The target was the protein with UniProt accession O27280, or a domain of it: MDSMNVPEVLEIKRIVEESESVKTFIFSWDFRREVRPGQFVMVWDFRDEKPMSVSLIDPVRSEIGISIRRVGEFTDRVHGLSEGDLLGIRGPYGRGFELMGRDILLVGGGIGMAPLAALADEATARGMRVDALVAARTADELLFLDRLEAAGVNISTCTDDGSCGFKGFAHERLLTLEENHDMAAVCGPEPMMFQVMRILDERDVPAQLSLERYMKCAVGICGQCCLDDTGFRVCAEGPVFWSQELSRVREFGRYRRDPAGRRVPW

The starting antibody Fv, with heavy (HC) and light (LC) chains each numbered sequentially, was: VH: QVQLVQSGAEVKKPGSSVKVSCKASGGTFRSYGISWVRQAPGQGLEWMGRIIPRFGRANYAQKFQGRVTITADKSTSTAYMELSSLRSEDTAVYYCARDAQYEGHFDPWGQGTAVTVSS VL: DIQMTQSPSSLSASVGDRVTITCRASQSISSYLSWYQQKPGKAPKLLIYAASSLQSGVPSRFSGSGSGTDFTLTITSLQPEDFATYYCQQSDDTPRTFGQGTKVEIK

Co-folded model of the target and the binder:
């Protein structure tokens, strides 16, 4: 049981460079605190604290990996760190993905592939057949391809500019893929997830989607991560939701909220 | 299938430098690194450093810090290792090898480049 | 630096023999351990990674085991092409370090 609201200070054991803007930070981890693919942690750089997805879960080596995209001051500071430097980590938090059946489809956009890479490792370890649709704007932004290949995942790629794989959006590529999966897991830009969800719902493929919202407490107290209409707290009832749960949320795929709570179109 | 092909054998004088090339054929480096490992005659294997060619970032073993420079040219899929201020004990076969970032094992290896430092 | 100590430094064996080579790390390296085979005048060849994972194309008579500080490479039913020098290598920390090697010779 992890009930700690105070970050544990951990040493960065290894840094893996995933792209120009994405690094994976690997830490030793005591798995008496269980971690599931799709759960998140709060990362503290001793000045600020942000939620980050767990992308590597390795109980045999007692390691977790956290993939962080450089997008602002906090992530710039974290990207400037070296092996041996310290970060605070609290968690894990949230509801992870559930695996079912024997054939799974992963659909990831950009950094959204991070939790899906962890799920792919678990699925392959269970003997499931794993297909992944990996999407990005350009080839240089496609993540985890070498890692997924090494795990035996069947990879399809798409890029907005056509520099690698299918030229176009993830949902357009999805229409050209086999329809024989027992479930799907989806994570990426919310407009992409909305379009992918609609296709998967029409095909009667059970789908789980991982959402991002602004977070402060991560334990469901402050309400900063709530979804309009339902009051679901992304940090407590999510970040992973079934497509059925999201069908009742009109905000999903249509707008987002800034840290001040204002509606901002996608 | 990626193969690593290295430049040919070299004979050098003490105090000079050597630059060995390592070209990937049958593919690109993608997200893998290129490590450099040397082997003196009759001796074991010694890691010198690595580069992630796609990102241009290099790391060096402390023993070689200041004498070794590892670079890469993405457009030609070629990595380079330059060792300066050569001494007779730098006589060795120098290998490049593809380096998996997560696991850190080496596969494939280049064929090796013999460097002889003699006066 | 993590020191890797192999044992034995050399051994003599016959075709068909079972051969066991050990490797000890000076501190825990979890399962960040690889085994290589090297023949005279040739580059090393990866046999085992992650302590026990068999590299593609390597015969199943090779196996690896261990975690932490103590690791073993086993060759069941030694073949003529297996006479070579074997190295372990850790990848848990920088610099990457190798064992001194174990020379397997024909009896």
């Amino acid at each position: 049981m992890d009930s700690m609201n105070v970050p544990e200070v951990l040493e960065i054991k290894r840094i893996v460079e995933e792209s120009e803007s994405v690094k994976t930070f690997i830490f030793s981890w005591d798995f008496r605190r269980e971690v599931r693919p799709g759960q998140f942690v709060m990362v503290w750089d001793f000045r600020d604290e942000k939620p980050m997805s767990v992308s590597l879960i390795d109980p045999v080596r007692s390691e977790i990996g956290i993939s962080i995209r450089r997008v602002g001051e906090f992530t710039d500071r974290v990207h400037g760190l070296s092996e041996g430097d310290l970060l605070g980590i609290r968690g894990p938090y949230g509801r992870g993905f559930e695996l079912m059946g024997r054939d799974i489809l992963l659909v990831g956009g950009g950094i959204g592939m991070a939790p899906l890479a962890a799920l792919a490792d678990e699925a392959t370890a269970r003997g499931m057949r794993v297909d992944a649709l990996v999407a990005a704007r350009t080839a240089d932004e496609l993540l985890f391809l070498d890692r997924l290949e090494a795990a035996g995942v069947n990879i399809s790629t798409c890029t907005d500019d056509g520099s690698c794989g299918f030229k176009g959006f993830a949902h357009e590529r999805l229409l050209t893929l086999e329809e024989n999966h027992d479930m799907a897991a989806v994570c990426g830009p919310e407009p992409m997830m909305f379009q992918v969800m609609r296709i998967l719902d029409e095909r009667d493929v059970p789908a789980q989607l991982s959402l991002e919202r602004y977070m402060k407490c991560a334990v469901g107290i402050c309400g900063q991560c709530c979804l309009d209409d339902t009051g679901f707290r992304v940090c407590a009832e999510g970040p992973v939701f079934w497509s059925q749960e999201l069908s009742r949320v009109r905000e999903f795929g249509r707008y987002r909220r800034d840290p001040a709570g204002r509606r901002v179109p996608w | 299938q990626v193969q690593l092909v290295q430049s040919g054998a070299e004979v050098k004088k003490p105090g000079s430098s050597v630059k060995v090339s390592c070209k990937a054929s049958g593919g690109t480096f993608r997200s893998y690194g290129i490590s450099w490992v040397r082997q003196a005659p009759g001796q074991g294997l010694e890691w010198m450093g690595r580069i992630i060619p796609r990102f241009g970032r290099a790391n060096y073993a402390q023993k070689f810090q200041g004498r070794v420079t590892i670079t890469a040219d993405k457009s030609t899929s070629t990595a380079y290792m330059e060792l300066s201020s050569l001494r007779s004990e730098d006589t060795a076969v120098y290998y490049c090898a593809r380096d998996a970032q997560y696991e850190g094992h080496f596969d494939p290896w280049g064929q090796g480049t013999a460097v002889t430092v003699s006066s | 630096d993590i020191q890797m100590t192999q044992s034995p430094s050399s051994l003599s064996a016959s075709v068909g023999d079972r051969v066991t080579i050990t490797c000890r790390a000076s501190q825990s390296i979890s399962s960040y351990l690889s085994w290589y085979q090297q023949k005279p005048g040739k580059a090393p060849k990866l046999l085992i990674y992650a302590a026990s994972s068999l590299q593609s194309g390597v015969p199943s008579r090779f196996s690896g085991s261990g975690s932490g500080t103590d690791f073993t490479l086993t060759i069941t039913s030694l073949q003529p092409e297996d006479f070579a020098t074997y190295y372990c290598q850790q990848s848990d920390d920088t610099p990457r370090t190798f064992g001194q090697g174990t020379k397997v010779e024909i009896k």

All structures and outcomes here were predicted by computer, and none was measured in an experiment.

The first variant carried HC Ala100His, at a CDR-H3 position with no lasting target contact. It was predicted to bind worse than the start and was dropped. The histidine only grazed target Asp146 and Ala150, the antibody shifted, and HC Ser31 lost its hydrogen bonds to target Asp146. The ring may have been too bulky here.

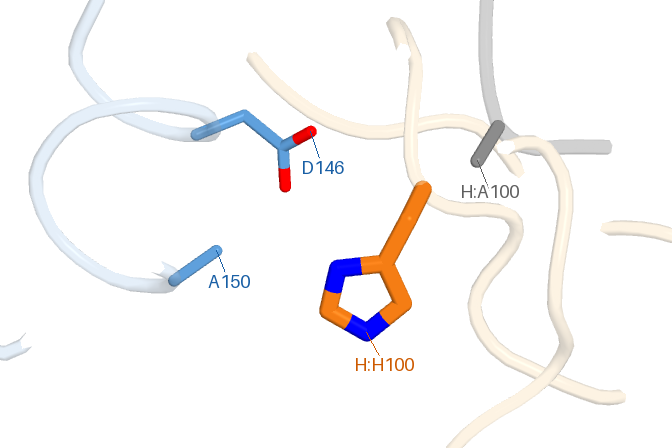
HC Ala100His near target Asp146 and Ala150, with the old side chain gray, the new one orange and target residues blue. The close-ups each come from a single predicted structure, whose polar contacts are dashed; the description keeps to bonds found in a majority of the models.

Next came HC Ala100Val/Glu103Asp/Gly104Glu/Phe106Leu/Pro108Tyr. Of these CDR-H3 residues, only HC Glu103 had engaged the target, through a salt bridge to its Arg61. Predicted affinity increased, and this became the working design. HC Asp103 kept the bridge, HC Glu104 added one to target Arg14, and the other three found no consistent partner. No single edit could take the credit.

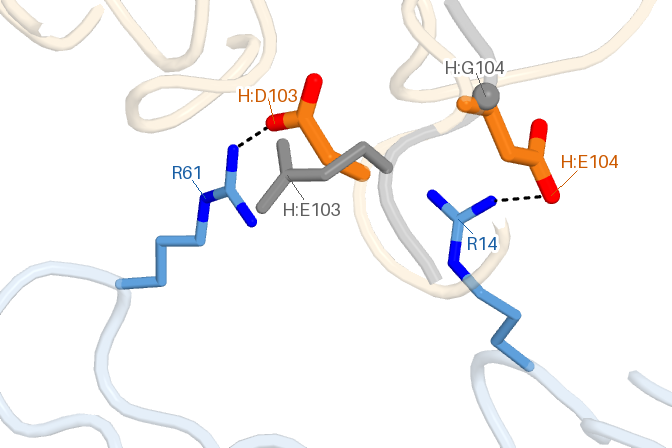
HC Glu103Asp/Gly104Glu with target Arg14 and Arg61.

LC Ser30Asn replaced a CDR-L1 serine that brushed target Val60 and Arg61. The variant was a poorer predicted binder and was dropped. The asparagine rested against target Arg61, but LC Ser31 lost a hydrogen bond to that arginine and LC Asp92 lost its salt bridge to target Lys13, perhaps outweighing the gain.

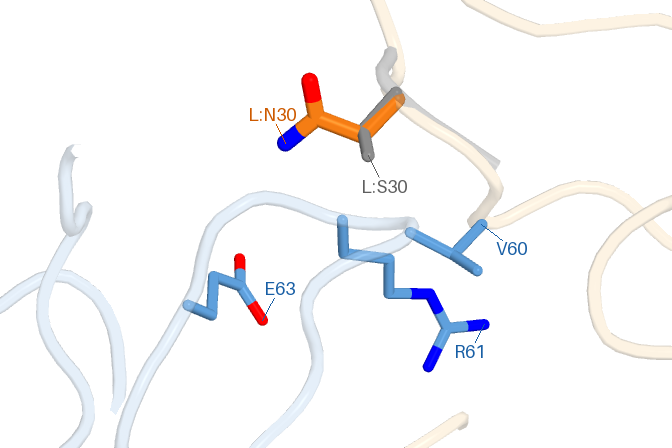
LC Ser30Asn beside target Val60, Arg61 and Glu63.

LC Ser30Asn was then paired with HC Val100Asp, replacing a valine with no regular target partner. Predicted affinity was about unchanged, so the working design stood. This time the asparagine also hydrogen-bonded to the backbone of target Arg61. HC Asp100 found no partner, so any compensation it provided was probably indirect.

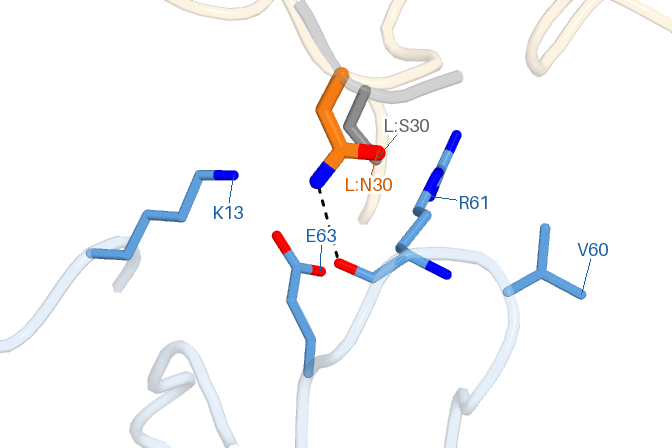
LC Ser30Asn with target Lys13, Val60, Arg61 and Glu63.

HC Leu106Phe restored the original residue where leucine had made no lasting target contact. Predicted affinity decreased slightly, and leucine stayed. Phenylalanine did not engage the target either, but LC Tyr32 lost its packing against target Arg14, possibly through a small change in loop shape.

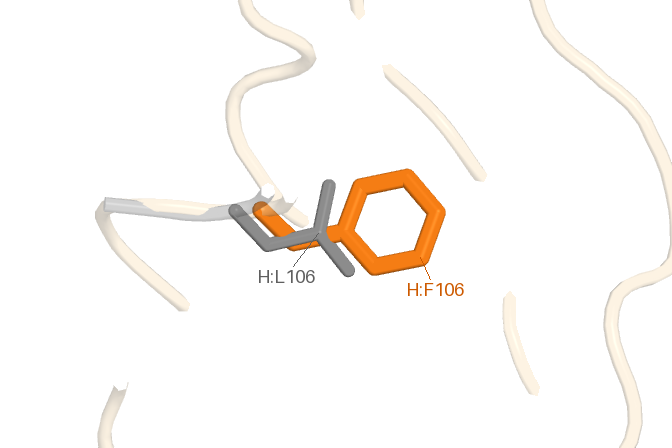
HC Leu106Phe, with no target residue close enough to show.

Another variant combined LC Ser30Asn with HC Glu104Gly, removing the glutamate that bridged to target Arg14. It was predicted to bind slightly better, and both edits were kept. The glycine had no partner, LC Asn30 again bonded to the backbone of target Arg61, and HC Phe55 and HC Tyr102 regained packing against target Glu20 and Glu18, respectively. The bridge appeared dispensable, and glycine may have let the loop settle more comfortably.

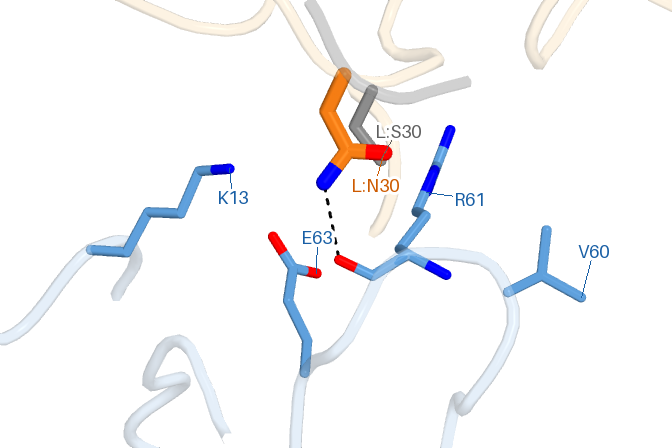
LC Ser30Asn near target Lys13, Val60, Arg61 and Glu63.

HC Phe55Thr/Asn59Arg came with LC Ser31Asn. In CDR-H2, HC Phe55 had lain against target Glu17, Ser19 and Glu20, while HC Asn59 was unengaged. LC Ser31 had hydrogen-bonded to target Arg61. The variant was predicted to bind about as well and was not kept. HC Thr55 hydrogen-bonded to target Glu17, HC Arg59 bridged to target Glu83, and LC Asn31 still held target Arg61. Losses elsewhere, including the backbone bond from LC Ser91 to target Arg14, may have offset these gains.

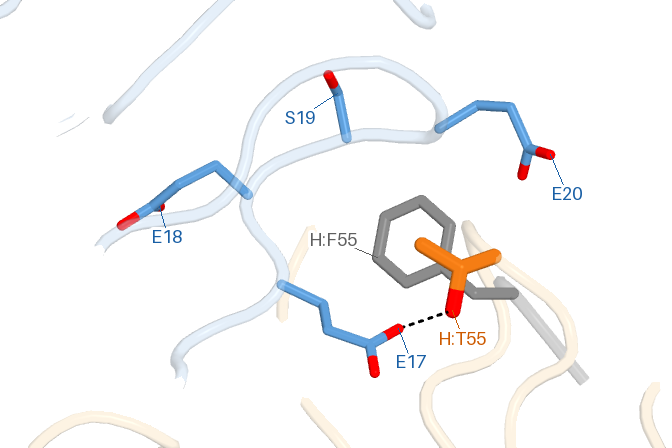
HC Phe55Thr with target Glu17, Glu18, Ser19 and Glu20.

Those three edits were retried alongside HC Ser31Thr/Asp103Glu, replacing a CDR-H1 serine bonded to target Asp146 and the aspartate paired with target Arg61. Predicted affinity hardly moved, and the working design stood. Both interactions survived, HC Thr31 added packing against target Glu18, and HC Arg59 also reached the backbone of target Ile15. However, HC Tyr102 lost touch with target Leu56 and LC Tyr32 with target Arg14, perhaps cancelling the benefit.

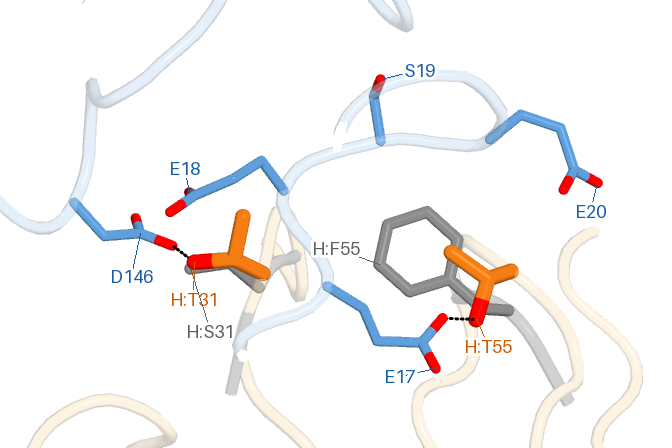
HC Ser31Thr/Phe55Thr with target Glu17 through Glu20 and Asp146.

HC Phe55Thr and LC Ser31Asn were next tested as a pair, again replacing the ring beside target Glu17 and the serine holding target Arg61. This was a comparable predicted binder and was set aside. HC Thr55 touched only target Ser19, while LC Asn31 bonded to and leaned on target Arg61. The threonine's missing bond to target Glu17 suggested that HC Arg59 had helped position it.

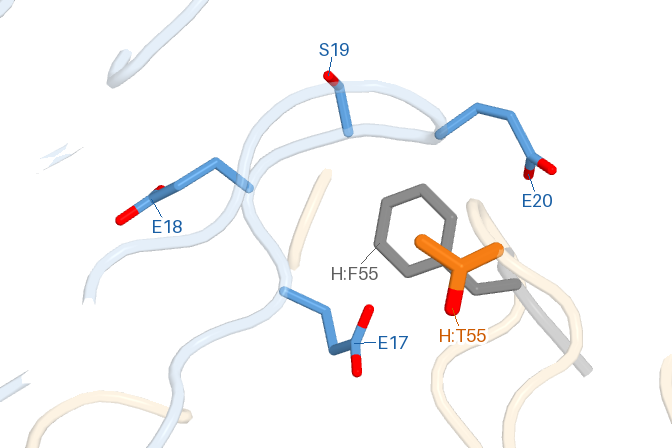
HC Phe55Thr beside target Glu17 through Glu20.

HC Tyr108Pro, replacing a tyrosine with no regular target contact, was combined with LC Ser31Asn. Predicted affinity decreased, and neither was kept. Proline had no partner and the asparagine still bonded to target Arg61, but HC Phe55 and HC Tyr102 lost their packing against target Glu20 and Glu18. Since LC Ser31Asn had been tolerated in other combinations, proline was the likelier cause, perhaps by constraining the base of CDR-H3.

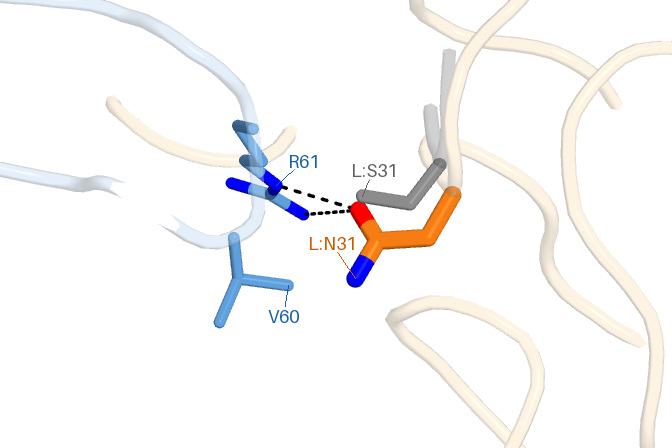
LC Ser31Asn with target Val60 and Arg61.

Then came HC Ser31Thr/Phe55Thr/Asn59Arg/Val100Asp/His105Asn. The serine had bonded to target Asp146, the phenylalanine had covered target Glu17, Ser19 and Glu20, and the rest were unengaged. This was a better predicted binder and became the working design. HC Thr31 kept the serine's bonds and touched target Glu18, HC Thr55 hydrogen-bonded to target Glu17, and HC Arg59 paired with target Glu83. Hydroxyls and a positive charge plausibly suited this acidic surface, though these three edits had appeared together before without a gain. HC Asp100 and HC Asn105 made no lasting contact, so contacts alone did not explain the improvement.

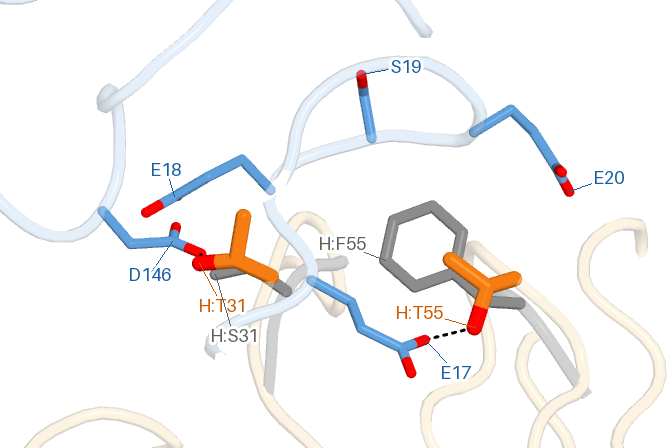
HC Ser31Thr/Phe55Thr near target Glu17 through Glu20 and Asp146.

HC Thr28Tyr/Arg54Trp/Arg57Lys followed. HC Thr28 in CDR-H1 had been free, HC Arg54 had touched target Ser19 and bonded to the backbone of target Glu18, and HC Arg57 had bridged to target Glu17. Predicted affinity stayed about level, and the edits were dropped. The tyrosine settled against target Leu145, Glu149 and Ile155, the tryptophan met target Ser19 and Asp140, and lysine kept the bridge. HC Arg30 lost its salt bridges to target Asp146 and Glu149, which may have balanced the new packing.

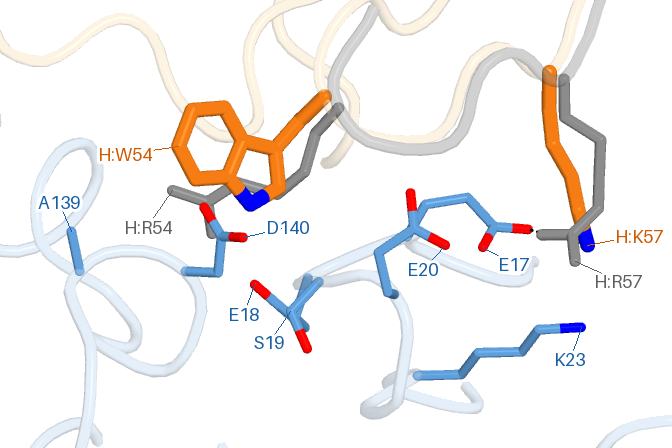
HC Arg54Trp/Arg57Lys with target Glu17 through Glu20, Lys23, Ala139 and Asp140.

HC Asp103Glu/Leu106Phe with LC Ser31Asn changed two partners of target Arg61 and the unengaged leucine. The variant was predicted to bind much as before and was not adopted. Glutamate kept the salt bridge and asparagine a hydrogen bond, while phenylalanine again had no partner. The flexible target arginine seemed to accept either acid.

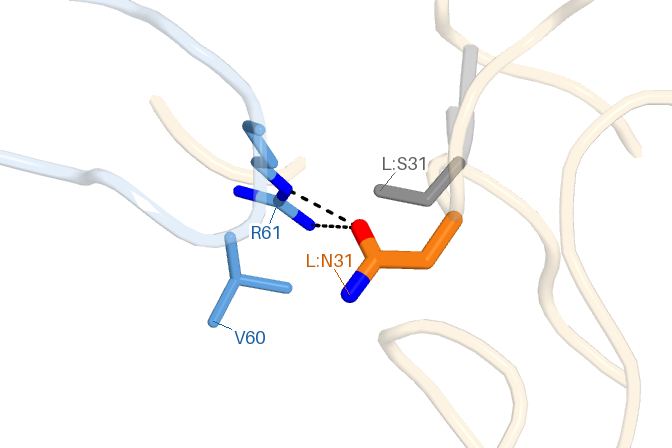
LC Ser31Asn beside target Val60 and Arg61.

HC Thr31Lys/Gln101Tyr was combined with LC Tyr32Gln. HC Thr31 had contacted target Glu18 and Asp146, HC Gln101 had lain against target Val16 and bonded to the backbone of target Glu17, and LC Tyr32 had touched target Arg14 and Arg61 while bonding to target Glu63. The variant was predicted to bind far worse and was discarded. It could not be placed reliably on the target, leaving its contacts unknown. Disturbing three loops at once may have removed too much support, but no single edit could be blamed.

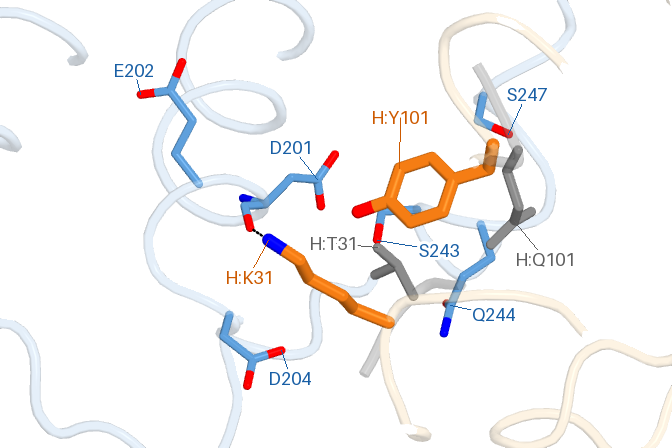
HC Thr31Lys/Gln101Tyr, with the old binder overlaid on the new pose, near target Asp201, Glu202, Asp204, Ser243, Gln244 and Ser247.

The best design carried HC Ser31Thr/Phe55Thr/Asn59Arg/Ala100Asp/Glu103Asp/His105Asn/Phe106Leu/Pro108Tyr and LC Ser30Asn. It was a far better predicted binder than the start, with a confidently modelled interface. Its sequence was: VH: QVQLVQSGAEVKKPGSSVKVSCKASGGTFRTYGISWVRQAPGQGLEWMGRIIPRTGRARYAQKFQGRVTITADKSTSTAYMELSSLRSEDTAVYYCARDDQYDGNLDYWGQGTAVTVSS VL: DIQMTQSPSSLSASVGDRVTITCRASQSINSYLSWYQQKPGKAPKLLIYAASSLQSGVPSRFSGSGSGTDFTLTITSLQPEDFATYYCQQSDDTPRTFGQGTKVEIK

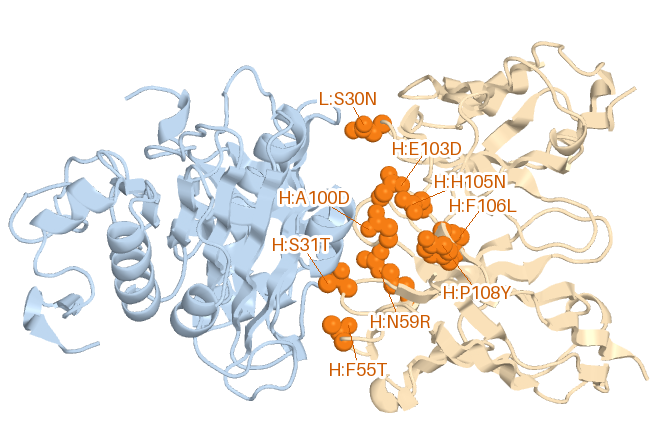
The final complex, with the target pale blue, the binder pale orange and side chains that differ from the start as orange spheres.

Overall, the predictions favored meeting the target's acids with positive charges and hydroxyls: HC Arg30 at target Asp146 and Glu149, HC Thr31 at target Asp146, HC Thr55 and HC Arg57 at target Glu17, and HC Arg59 at target Glu83. They favored keeping HC Gln101 against target Val16 and Glu17, along with HC Tyr102, which packed against target Val16, Ile26 and Leu56 and hydrogen-bonded to target Glu18 and Arg147. Target Arg61 was served by an acid at HC 103, small polar residues at LC 30 and 31, and the ring of LC Tyr32.

Behind the interface, the predictions leaned toward leucine at HC 106 and, less certainly, glycine at HC 104. They disfavored histidine at HC 100, probably proline at HC 108, and above all the joint replacement of HC Thr31, HC Gln101 and LC Tyr32.